The protein in front of us is the target: a STAS-like domain-containing protein from Gammaproteobacteria, perhaps a single domain of a longer chain. STAS domains take their name from sulfate transporters and anti-sigma factor antagonists.

Here is the target's sequence: MMQTIYVKDFSQYPGPRYIKDGKASGEEFRDTILIPAIRKDPSLILNLDGTEGYGSSFLEETFGGAIRKGIEAEVILNIVNNLVSEDDPDIIYEIKNYVEKEIGIQMSKGQ

The site is a patch of loops and helix ends. One loop runs from Tyr13 to Pro16, a second stretch from Lys20 to Ala24, and a third from Glu52 to Gly55, leading into a helix that begins with Ser56 and Ser57. Asp87, Asp88 and Glu94 add negative charge at the edge. So the target offers an aromatic ring, exposed backbone, a lysine and several acids.

Against it we set a 65-residue minibinder, which meets the site mainly with its second and third helices.

The starting binder reads: SVDLEALFRLLQRHAAAEDLEVDRGDFERFLRWARERNFTGKDRIAHADLFARILAREARRAARQ

The two are predicted to dock like this:
Amino acid sequence: MMQTIYVKDFSQYPGPRYIKDGKASGEEFRDTILIPAIRKDPSLILNLDGTEGYGSSFLEETFGGAIRKGIEAEVILNIVNNLVSEDDPDIIYEIKNYVEKEIGIQMSKGQ
Amino acid sequence: SVDLEALFRLLQRHAAAEDLEVDRGDFERFLRWARERNFTGKDRIAHADLFARILAREARRAARQ
Repeated sequence: MMQTIYVKDFSQYPGPRYIKDGKASGEEFRDTILIPAIRKDPSLILNLDGTEGYGSSFLEETFGGAIRKGIEAEVILNIVNNLVSEDDPDIIYEIKNYVEKEIGIQMSKGQ
Repeated sequence: SVDLEALFRLLQRHAAAEDLEVDRGDFERFLRWARERNFTGKDRIAHADLFARILAREARRAARQ
């Protein structure tokens, strides 16, 4: 089963990091949409097109935060390698950097 | 109500992370953008990052022309 998840269906304004910070947070998207969807199909496609843009805090909490929440790094890397972002391809690079940074942090803690 | 000068400085700080200087006109545009989306209080603070990145992307696209 392949599913495509459109972030625009969650919000046109994905900006803040935490639910306590405001609407359309990375924490909310990660916990209520992304992680449940990964558990159903870890090969899912995320489509980032159609929003007004992305806050850096949203992106880091969504993708780096998924690793912090225990999703395997290989699963997140595969999702990032298949991201659709025709509106702004540069954010794919930004997301890869957040994920790689978090992987490095986890390796330094776990040995 | 939110201190507007503090909010302006916050927008400036986010824009600086994108190598962009913003002025009062940009701030007025931010306030309008937030108002149209019913962002008040914490929501304006929380979305300043996103708006600064909208401005930065526009500036980069303009520089490519």

Nothing here comes from the lab: a structure prediction model supplies the structures, and its rating of each interface is our only guide to binding. Each mutant is compared with the current lead, which at first is this starting design.

The first mutant carries R37Q and D49Y. The predicted effect is negative, and large. In the lead, binder Arg37, on helix 2, lies against target Tyr13 and forms a salt bridge with target Glu52. Binder Asp49, on helix 3, hydrogen-bonds to Ser56 and Ser57 of the target. For the mutant the model gives no placement it trusts, so the new contacts can't be read. A likely factor is charge: each mutation removes one that the lead uses. The lead stays.

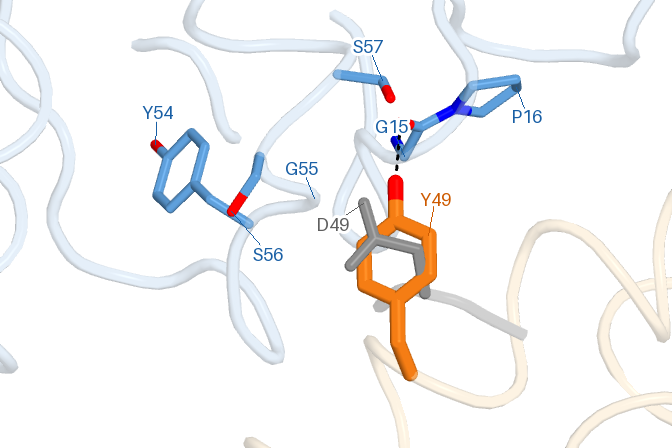
D49Y on the binder, with the old side chain gray, the new one orange and target residues, including Gly55, Ser56 and Ser57, blue. In every panel, a dashed line is a polar contact in that particular model; the text goes by what most predictions agree on, which may be fewer bonds.

Next come F39E and R53K. This mutant is less likely to bind, by the model, a plain loss rather than a large one. Binder Phe39, in the loop before helix 3, covers target Tyr13 and Lys23. Binder Arg53, on helix 3, hydrogen-bonds to the backbone of target Tyr54, rests on Gly55 and Ser56, and pairs with Glu94. Again no reliable pose emerges. Lysine keeps the positive charge at 53, so perhaps charge alone is not enough there, though F39E may be the costly half. The lead is unchanged.

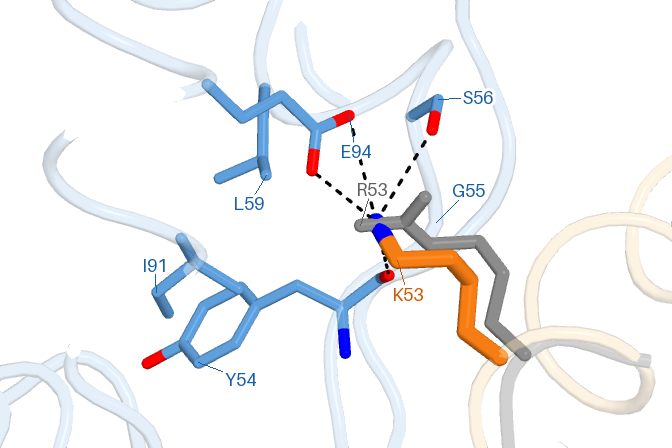
R53K on the binder, beside target residues Tyr54, Gly55, Ser56 and Glu94.

Now we take R37E, N38Q and R57L together. The combination is computed to be strongly unfavorable. Arg37 is the partner of target Glu52, Asn38 makes only marginal contact with target Lys23, and Arg57, on helix 3, hydrogen-bonds to the backbone of Glu52 and lies on Asp88. The mutant's own contacts are not resolved with confidence. R37E plausibly hurts by setting acid against acid, but the three mutations are not separated. We keep the lead.

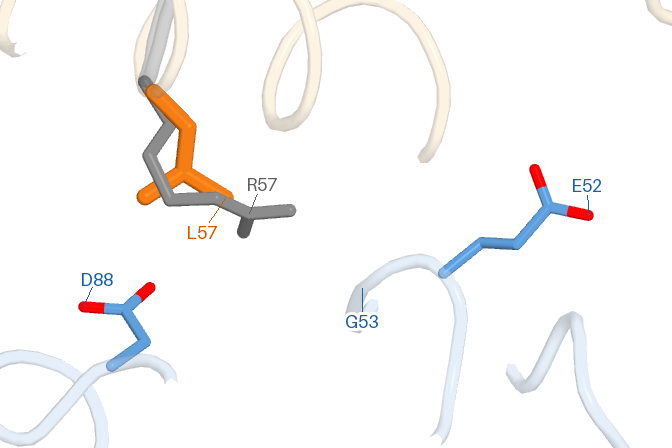
R57L laid onto the earlier design's pose, near target residues Glu52, Gly53 and Asp88.

What about R37P with D43V? The model returns a large predicted loss. Position 37 gives up its salt bridge to target Glu52. At position 43, on helix 3, the lead's aspartate hydrogen-bonds to the backbone of target Lys23 and sits against that residue. Valine has no polar group to do the same, which may be part of the problem. With no trustworthy pose, we can't say more, and the lead holds.

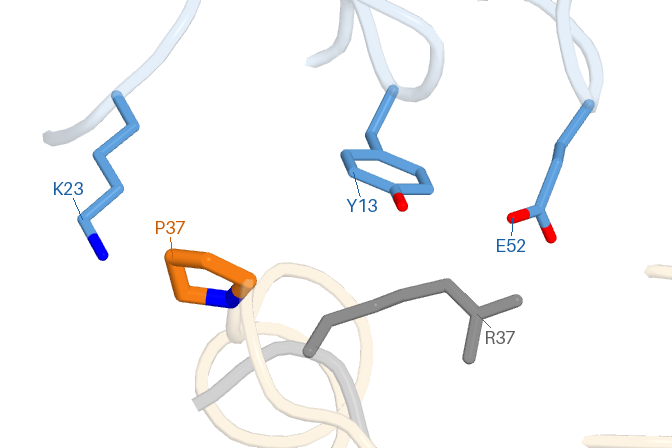
R37P laid onto the earlier design's pose, with target residues Tyr13, Lys23 and Glu52.

The following mutant has F39I, L50N and R53W. It is much less likely to bind, by the model. Binder Leu50, on helix 3, is the greasy center of the contact, touching target Tyr13, Pro14, Gly15, Gly53 and Tyr54. Phe39 and Arg53 have the roles we have already met. All three replacements leave the model without a confident interface. Putting a polar asparagine in that largely nonpolar pocket is a reasonable suspect, but only a suspect. The lead does not move.

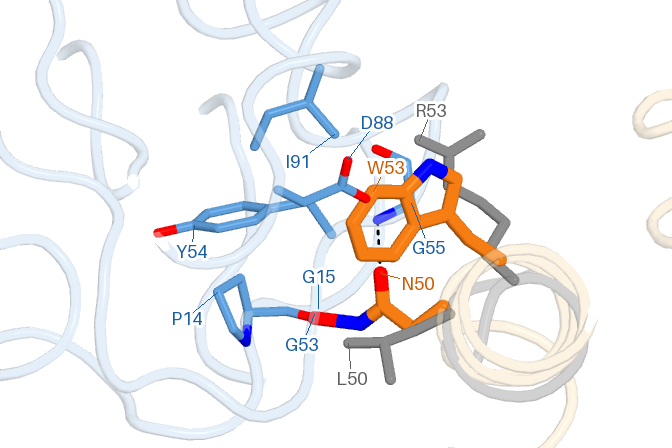
R53W and L50N on the binder, facing target residues that include Pro14, Gly15, Tyr54 and Gly55.

W33Q and R53L come as a pair, and the predicted effect is strongly negative. Binder Trp33, on helix 2, stacks its bulk on target Tyr13 and hydrogen-bonds to Glu52. Arg53 is the residue that pairs with target Glu94. The new pose is too uncertain to interpret. Leucine cannot carry a charge to Glu94, and glutamine offers no aromatic surface to Tyr13; either could matter. The lead remains as it was.

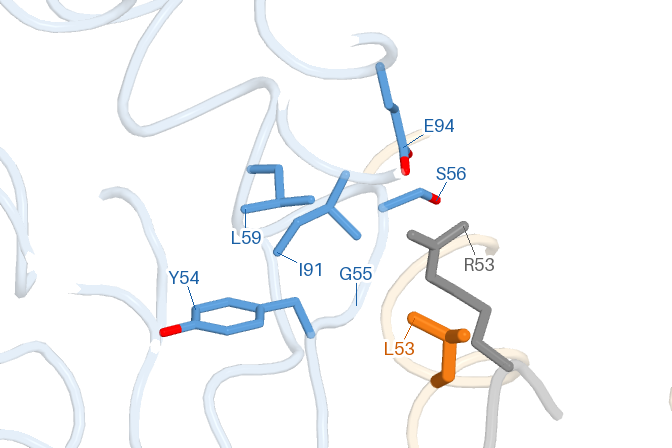
R53L laid onto the earlier design's pose, near target residues Tyr54, Ser56, Ile91 and Glu94.

W33F, A46S and D49T form the next mutant, and a large predicted loss follows. Phe33 would keep an aromatic ring but not the tryptophan's means of hydrogen bonding to target Glu52. Ala46, on helix 3, touches target Pro16 and Asp21, and Asp49 holds the two serines. No dependable contacts are available for the mutant. Threonine is polar but uncharged, so losing the acid at 49 may again be involved. We stay with the same lead.

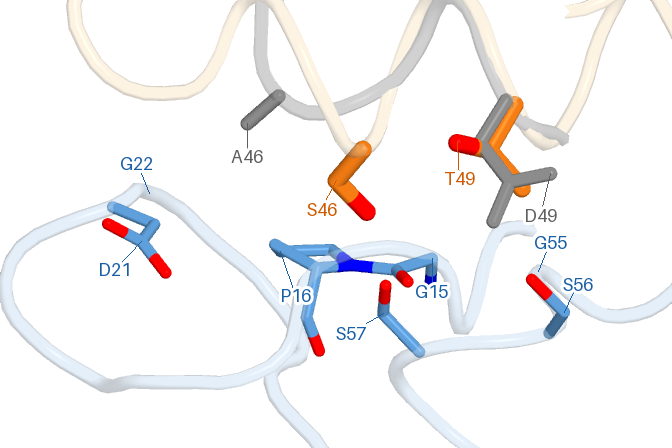
A46S and D49T laid onto the earlier design's pose, with target residues Pro16, Asp21, Ser56 and Ser57.

We turn to A46G and D49E. This mutant is computed to be favorable, by a large margin. Gly46 now only grazes target Gly15, Pro16 and Asp21. Glu49 keeps its hydrogen bonds to the backbone of target Ser56 and Ser57, and adds one to the Ser57 side chain alongside that to Ser56. It also lies on Gly55 and Ser56. Leu50 gives up its contact with Pro14. The likely reason is that glutamate keeps the acid and reaches further, though A46G shares any credit. This double mutant becomes the current lead.

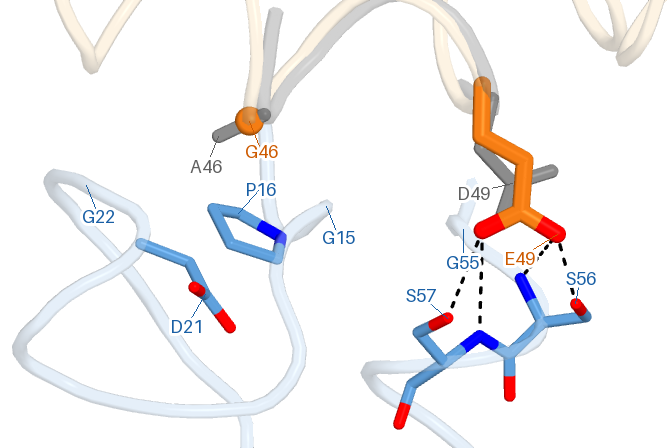
D49E and A46G on the binder, with target residues Pro16, Asp21, Gly55, Ser56 and Ser57.

On that new lead we place F30Y, R37K and G41P. The result is a large predicted loss. Phe30, on helix 2, and Gly41, at the start of helix 3, have no steady contact with the target, while Arg37 rests on target Tyr13 and pairs with Glu52. Lysine could in principle keep that pairing, since its charge is the same. The pose is not confident, so the contacts don't tell us which mutation is at fault. The lead carries on.

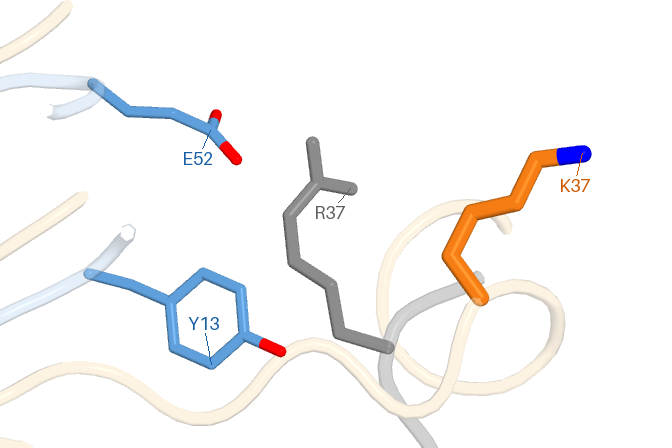
R37K laid onto the earlier design's pose, beside target residues Tyr13 and Glu52.

Now R35E, R37K and G41P. Here we see a large predicted gain. Glu35, on helix 2, and Pro41 touch nothing on the target. Lys37 stays against target Tyr13 and keeps the salt bridge with Glu52, and its own backbone now hydrogen-bonds to Lys23. That extra bond may contribute, but the credit belongs to the set. Notice that this mutant shares R37K and G41P with the previous one; having R35E in place of F30Y is all that separates them. The triple mutant is the current lead from here.

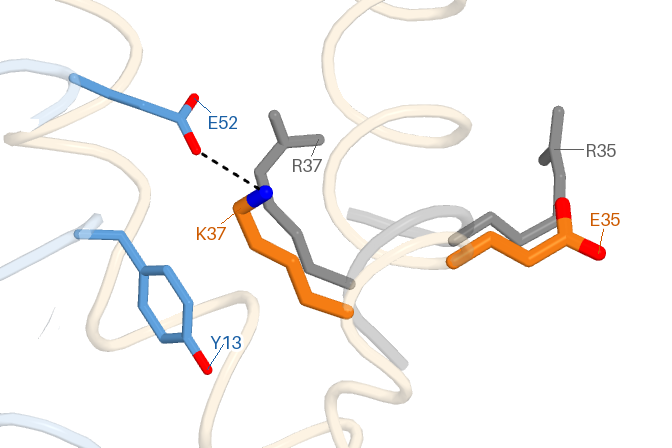
R37K and R35E on the binder, with target residues Tyr13 and Glu52.

To this lead we add R32E, D43E and H47Y. The mutant is computed to be highly unfavorable. Position 32 has no target contact before or after. Glu43 loses both the hydrogen bond to the backbone of target Lys23 and the contact with that residue, resting on Gly22 instead. Tyr47, on helix 3, keeps a hydrogen bond to Lys23's backbone but loses the one to Tyr13's. The longer acid at 43 seems to suit this spot poorly, even though a longer acid sits at 49 in the lead. The lead stands.

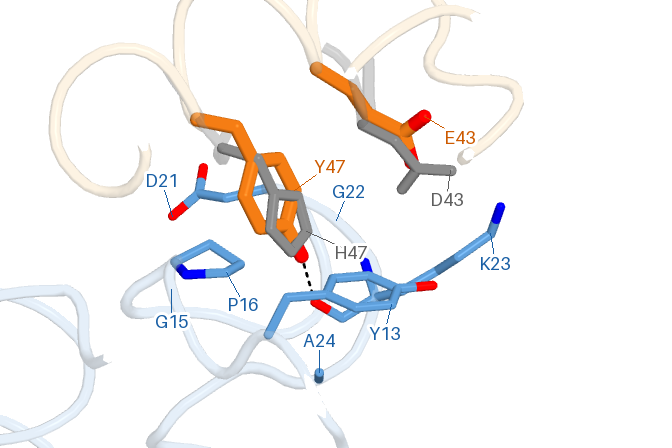
H47Y and D43E on the binder, with target residues Tyr13, Pro16, Gly22 and Lys23.

G46A, H47Y and E49D go in together, and the predicted effect is negative and large. Two of these restore starting residues. Ala46 sits on target Pro16; Asp49 keeps the serine backbone bonds but loses the one to the Ser57 side chain. Tyr47 again drops its bond to the backbone of Tyr13, and Asp43 no longer contacts Lys23. The shorter acid's lost reach is one plausible cost among several. No change of lead.

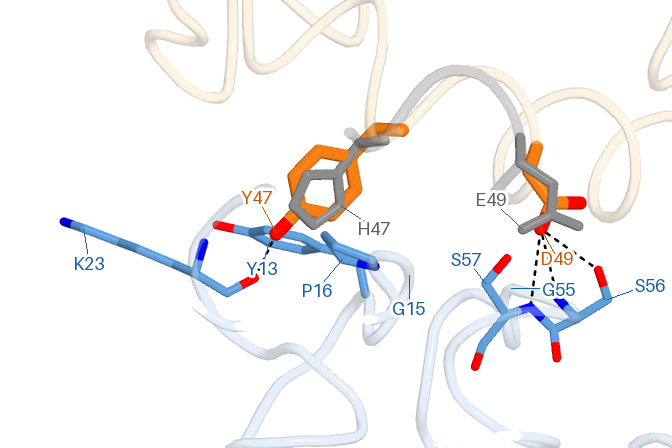
H47Y and E49D on the binder, near target residues Tyr13, Lys23, Ser56 and Ser57.

With K37Y and F39M, the model predicts a plain loss. Tyr37 actually touches more of the target, reaching Gln12, Tyr13 and Glu52, and its backbone still bonds to Lys23. But an uncharged tyrosine can only hydrogen-bond to Glu52 where lysine made a salt bridge. Met39 keeps Tyr13 and lets go of Lys23, and Glu49 loses its bond to Ser57's side chain. More contact, then, does not mean a better prediction. We retain the lead.

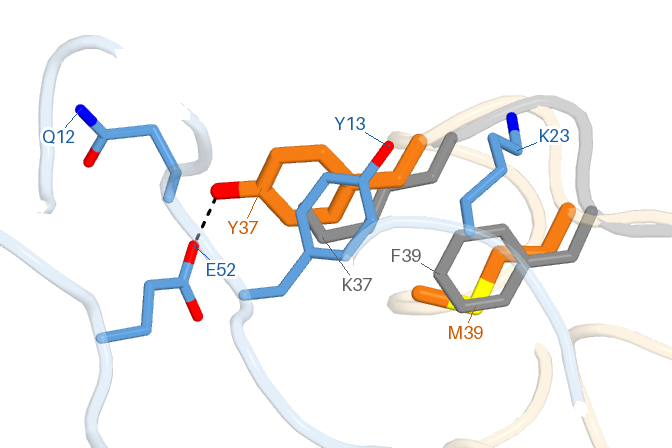
K37Y and F39M on the binder, with target residues Gln12, Tyr13, Lys23 and Glu52.

A17E and R44E follow, on helices 1 and 3. The model sees essentially no difference. Neither position has a steady contact with the target, before or after, which fits the flat result even though R44E reverses a charge. With nothing gained, the lead is kept.

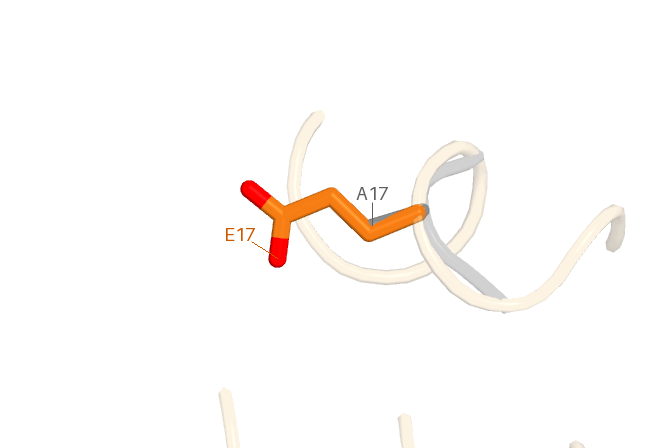
A17E on the binder's first helix, where no target residue is close enough to be drawn.

Next, K37R, N38R and R53M. This one is less likely to bind, by the model, and plainly so. Arg37 keeps target Tyr13 and the Glu52 salt bridge but loses the backbone bond to Lys23. Arg38 makes no steady contact. Met53 merely grazes Tyr54, Ser56 and Glu94, where arginine made a hydrogen bond and a salt bridge. Methionine's lack of charge probably counts here, and a new salt bridge from binder Arg60 to target Asp88 does not make up for the changes. The lead survives.

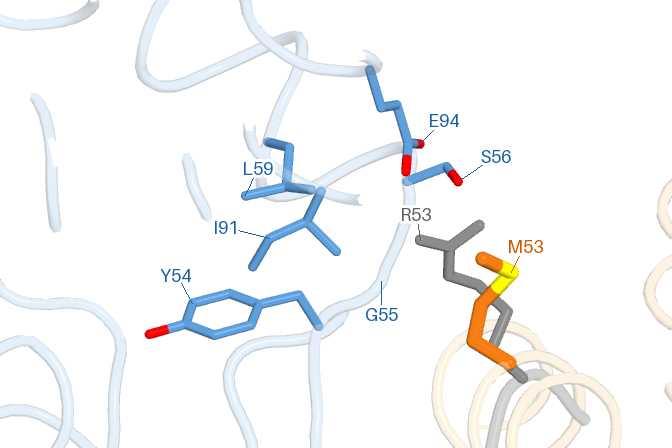
R53M on the binder, beside target residues Tyr54, Gly55, Ser56 and Glu94.

H47E, E49Y and R61Y make up the next mutant, and it shows a large predicted loss. His47 in the lead hydrogen-bonds to the backbone of target Tyr13 and Lys23 and fits against Pro16; Glu49 holds the serines; Arg61, late in helix 3, hydrogen-bonds to the backbone of Asp87. The model has no confident replacement for any of this. E49Y takes away the acid that the serines meet, a likely but unisolated cause. The lead is untouched.

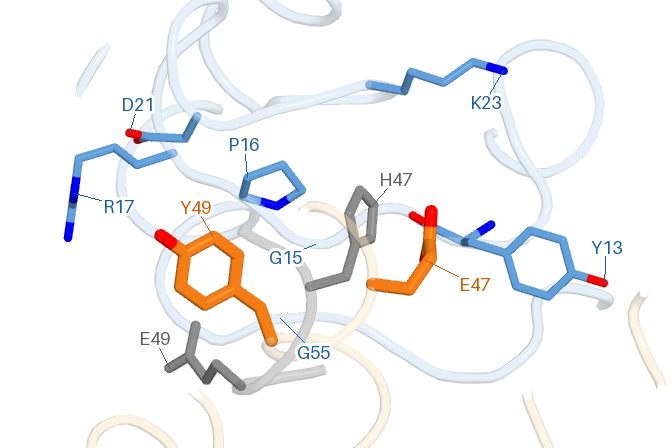
E49Y and H47E on the binder, with target residues Tyr13, Pro16, Lys23 and Gly55.

Finally in this series, K37R and H47Y. The pair is computed to be far less favorable than the lead. Arg37 again keeps its salt bridge to target Glu52 and loses the backbone bond to Lys23. Tyr47 holds both backbone hydrogen bonds, to Tyr13 and Lys23, but no longer lies against Lys23. Binder Lys42 even gains a bond to the backbone of Lys20. These modest shifts don't really explain so large a drop. The lead is not replaced.

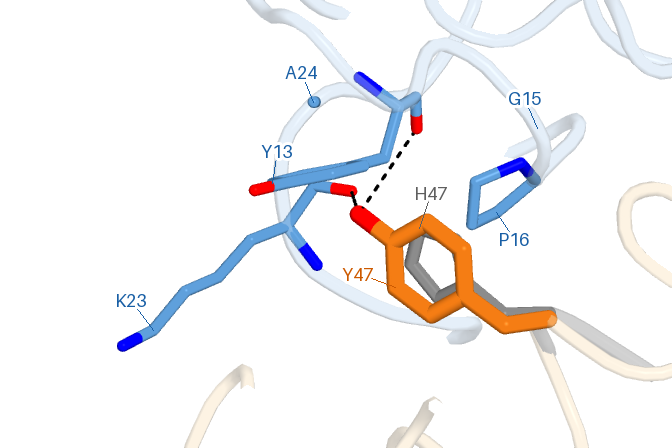
H47Y on the binder, with target residues Tyr13, Gly15, Pro16 and Lys23.

So the best design overall is the mutant that brought in R35E, R37K and G41P on top of A46G and D49E. Its predicted advantage over the starting design is large, and the model is confident of its interface.

The final binder reads: SVDLEALFRLLQRHAAAEDLEVDRGDFERFLRWAEEKNFTPKDRIGHAELFARILAREARRAARQ

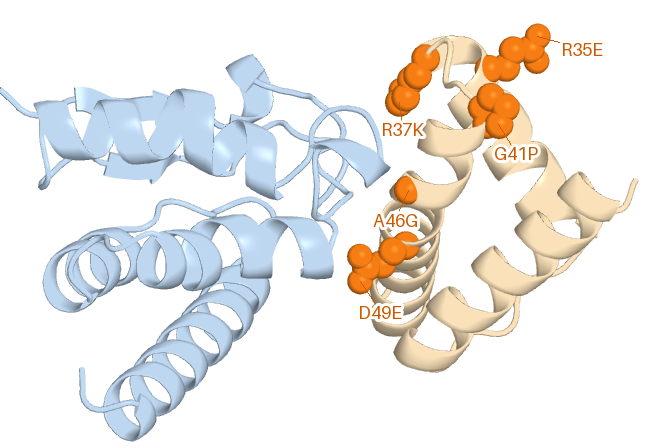
The whole final complex, target pale blue and binder pale orange, with the side chains that differ from the start as orange spheres.

What does this target want from a binder? The predictions favor an acid at position 49, facing target Ser56 and Ser57. Glutamate is in the best design, while tyrosine and threonine appear only in losing mutants, as does a return to aspartate. At 43 the acid should be the short one, aspartate, beside Lys23.

Positive charge is favored at 37, opposite Glu52, with lysine in the lead; arginine works in the starting design, but both mutants that restore it fall behind. At 53 arginine looks hard to replace: lysine, leucine, tryptophan and methionine all sit in mutants predicted to be worse. Arg57 and Arg61 serve the acidic edge near Asp87 and Asp88, on thinner evidence.

Around Tyr13, the predictions favor keeping Trp33, Phe39 and Leu50, so broad aromatic or greasy side chains. His47 is best left alone: tyrosine fails there in three mutants and glutamate in one, always in company. Position 46 seems to want something small, glycine in the best design.

What to avoid, then, is losing charge at 37, 49 or 53, or putting polar groups into the greasy center. Away from the contact, two glutamates at 17 and 44 change nothing, yet R35E and G41P belong to a winning set, so distant positions are not always idle. Since nearly every mutation here is tested in a group, the natural next step is to try these one at a time.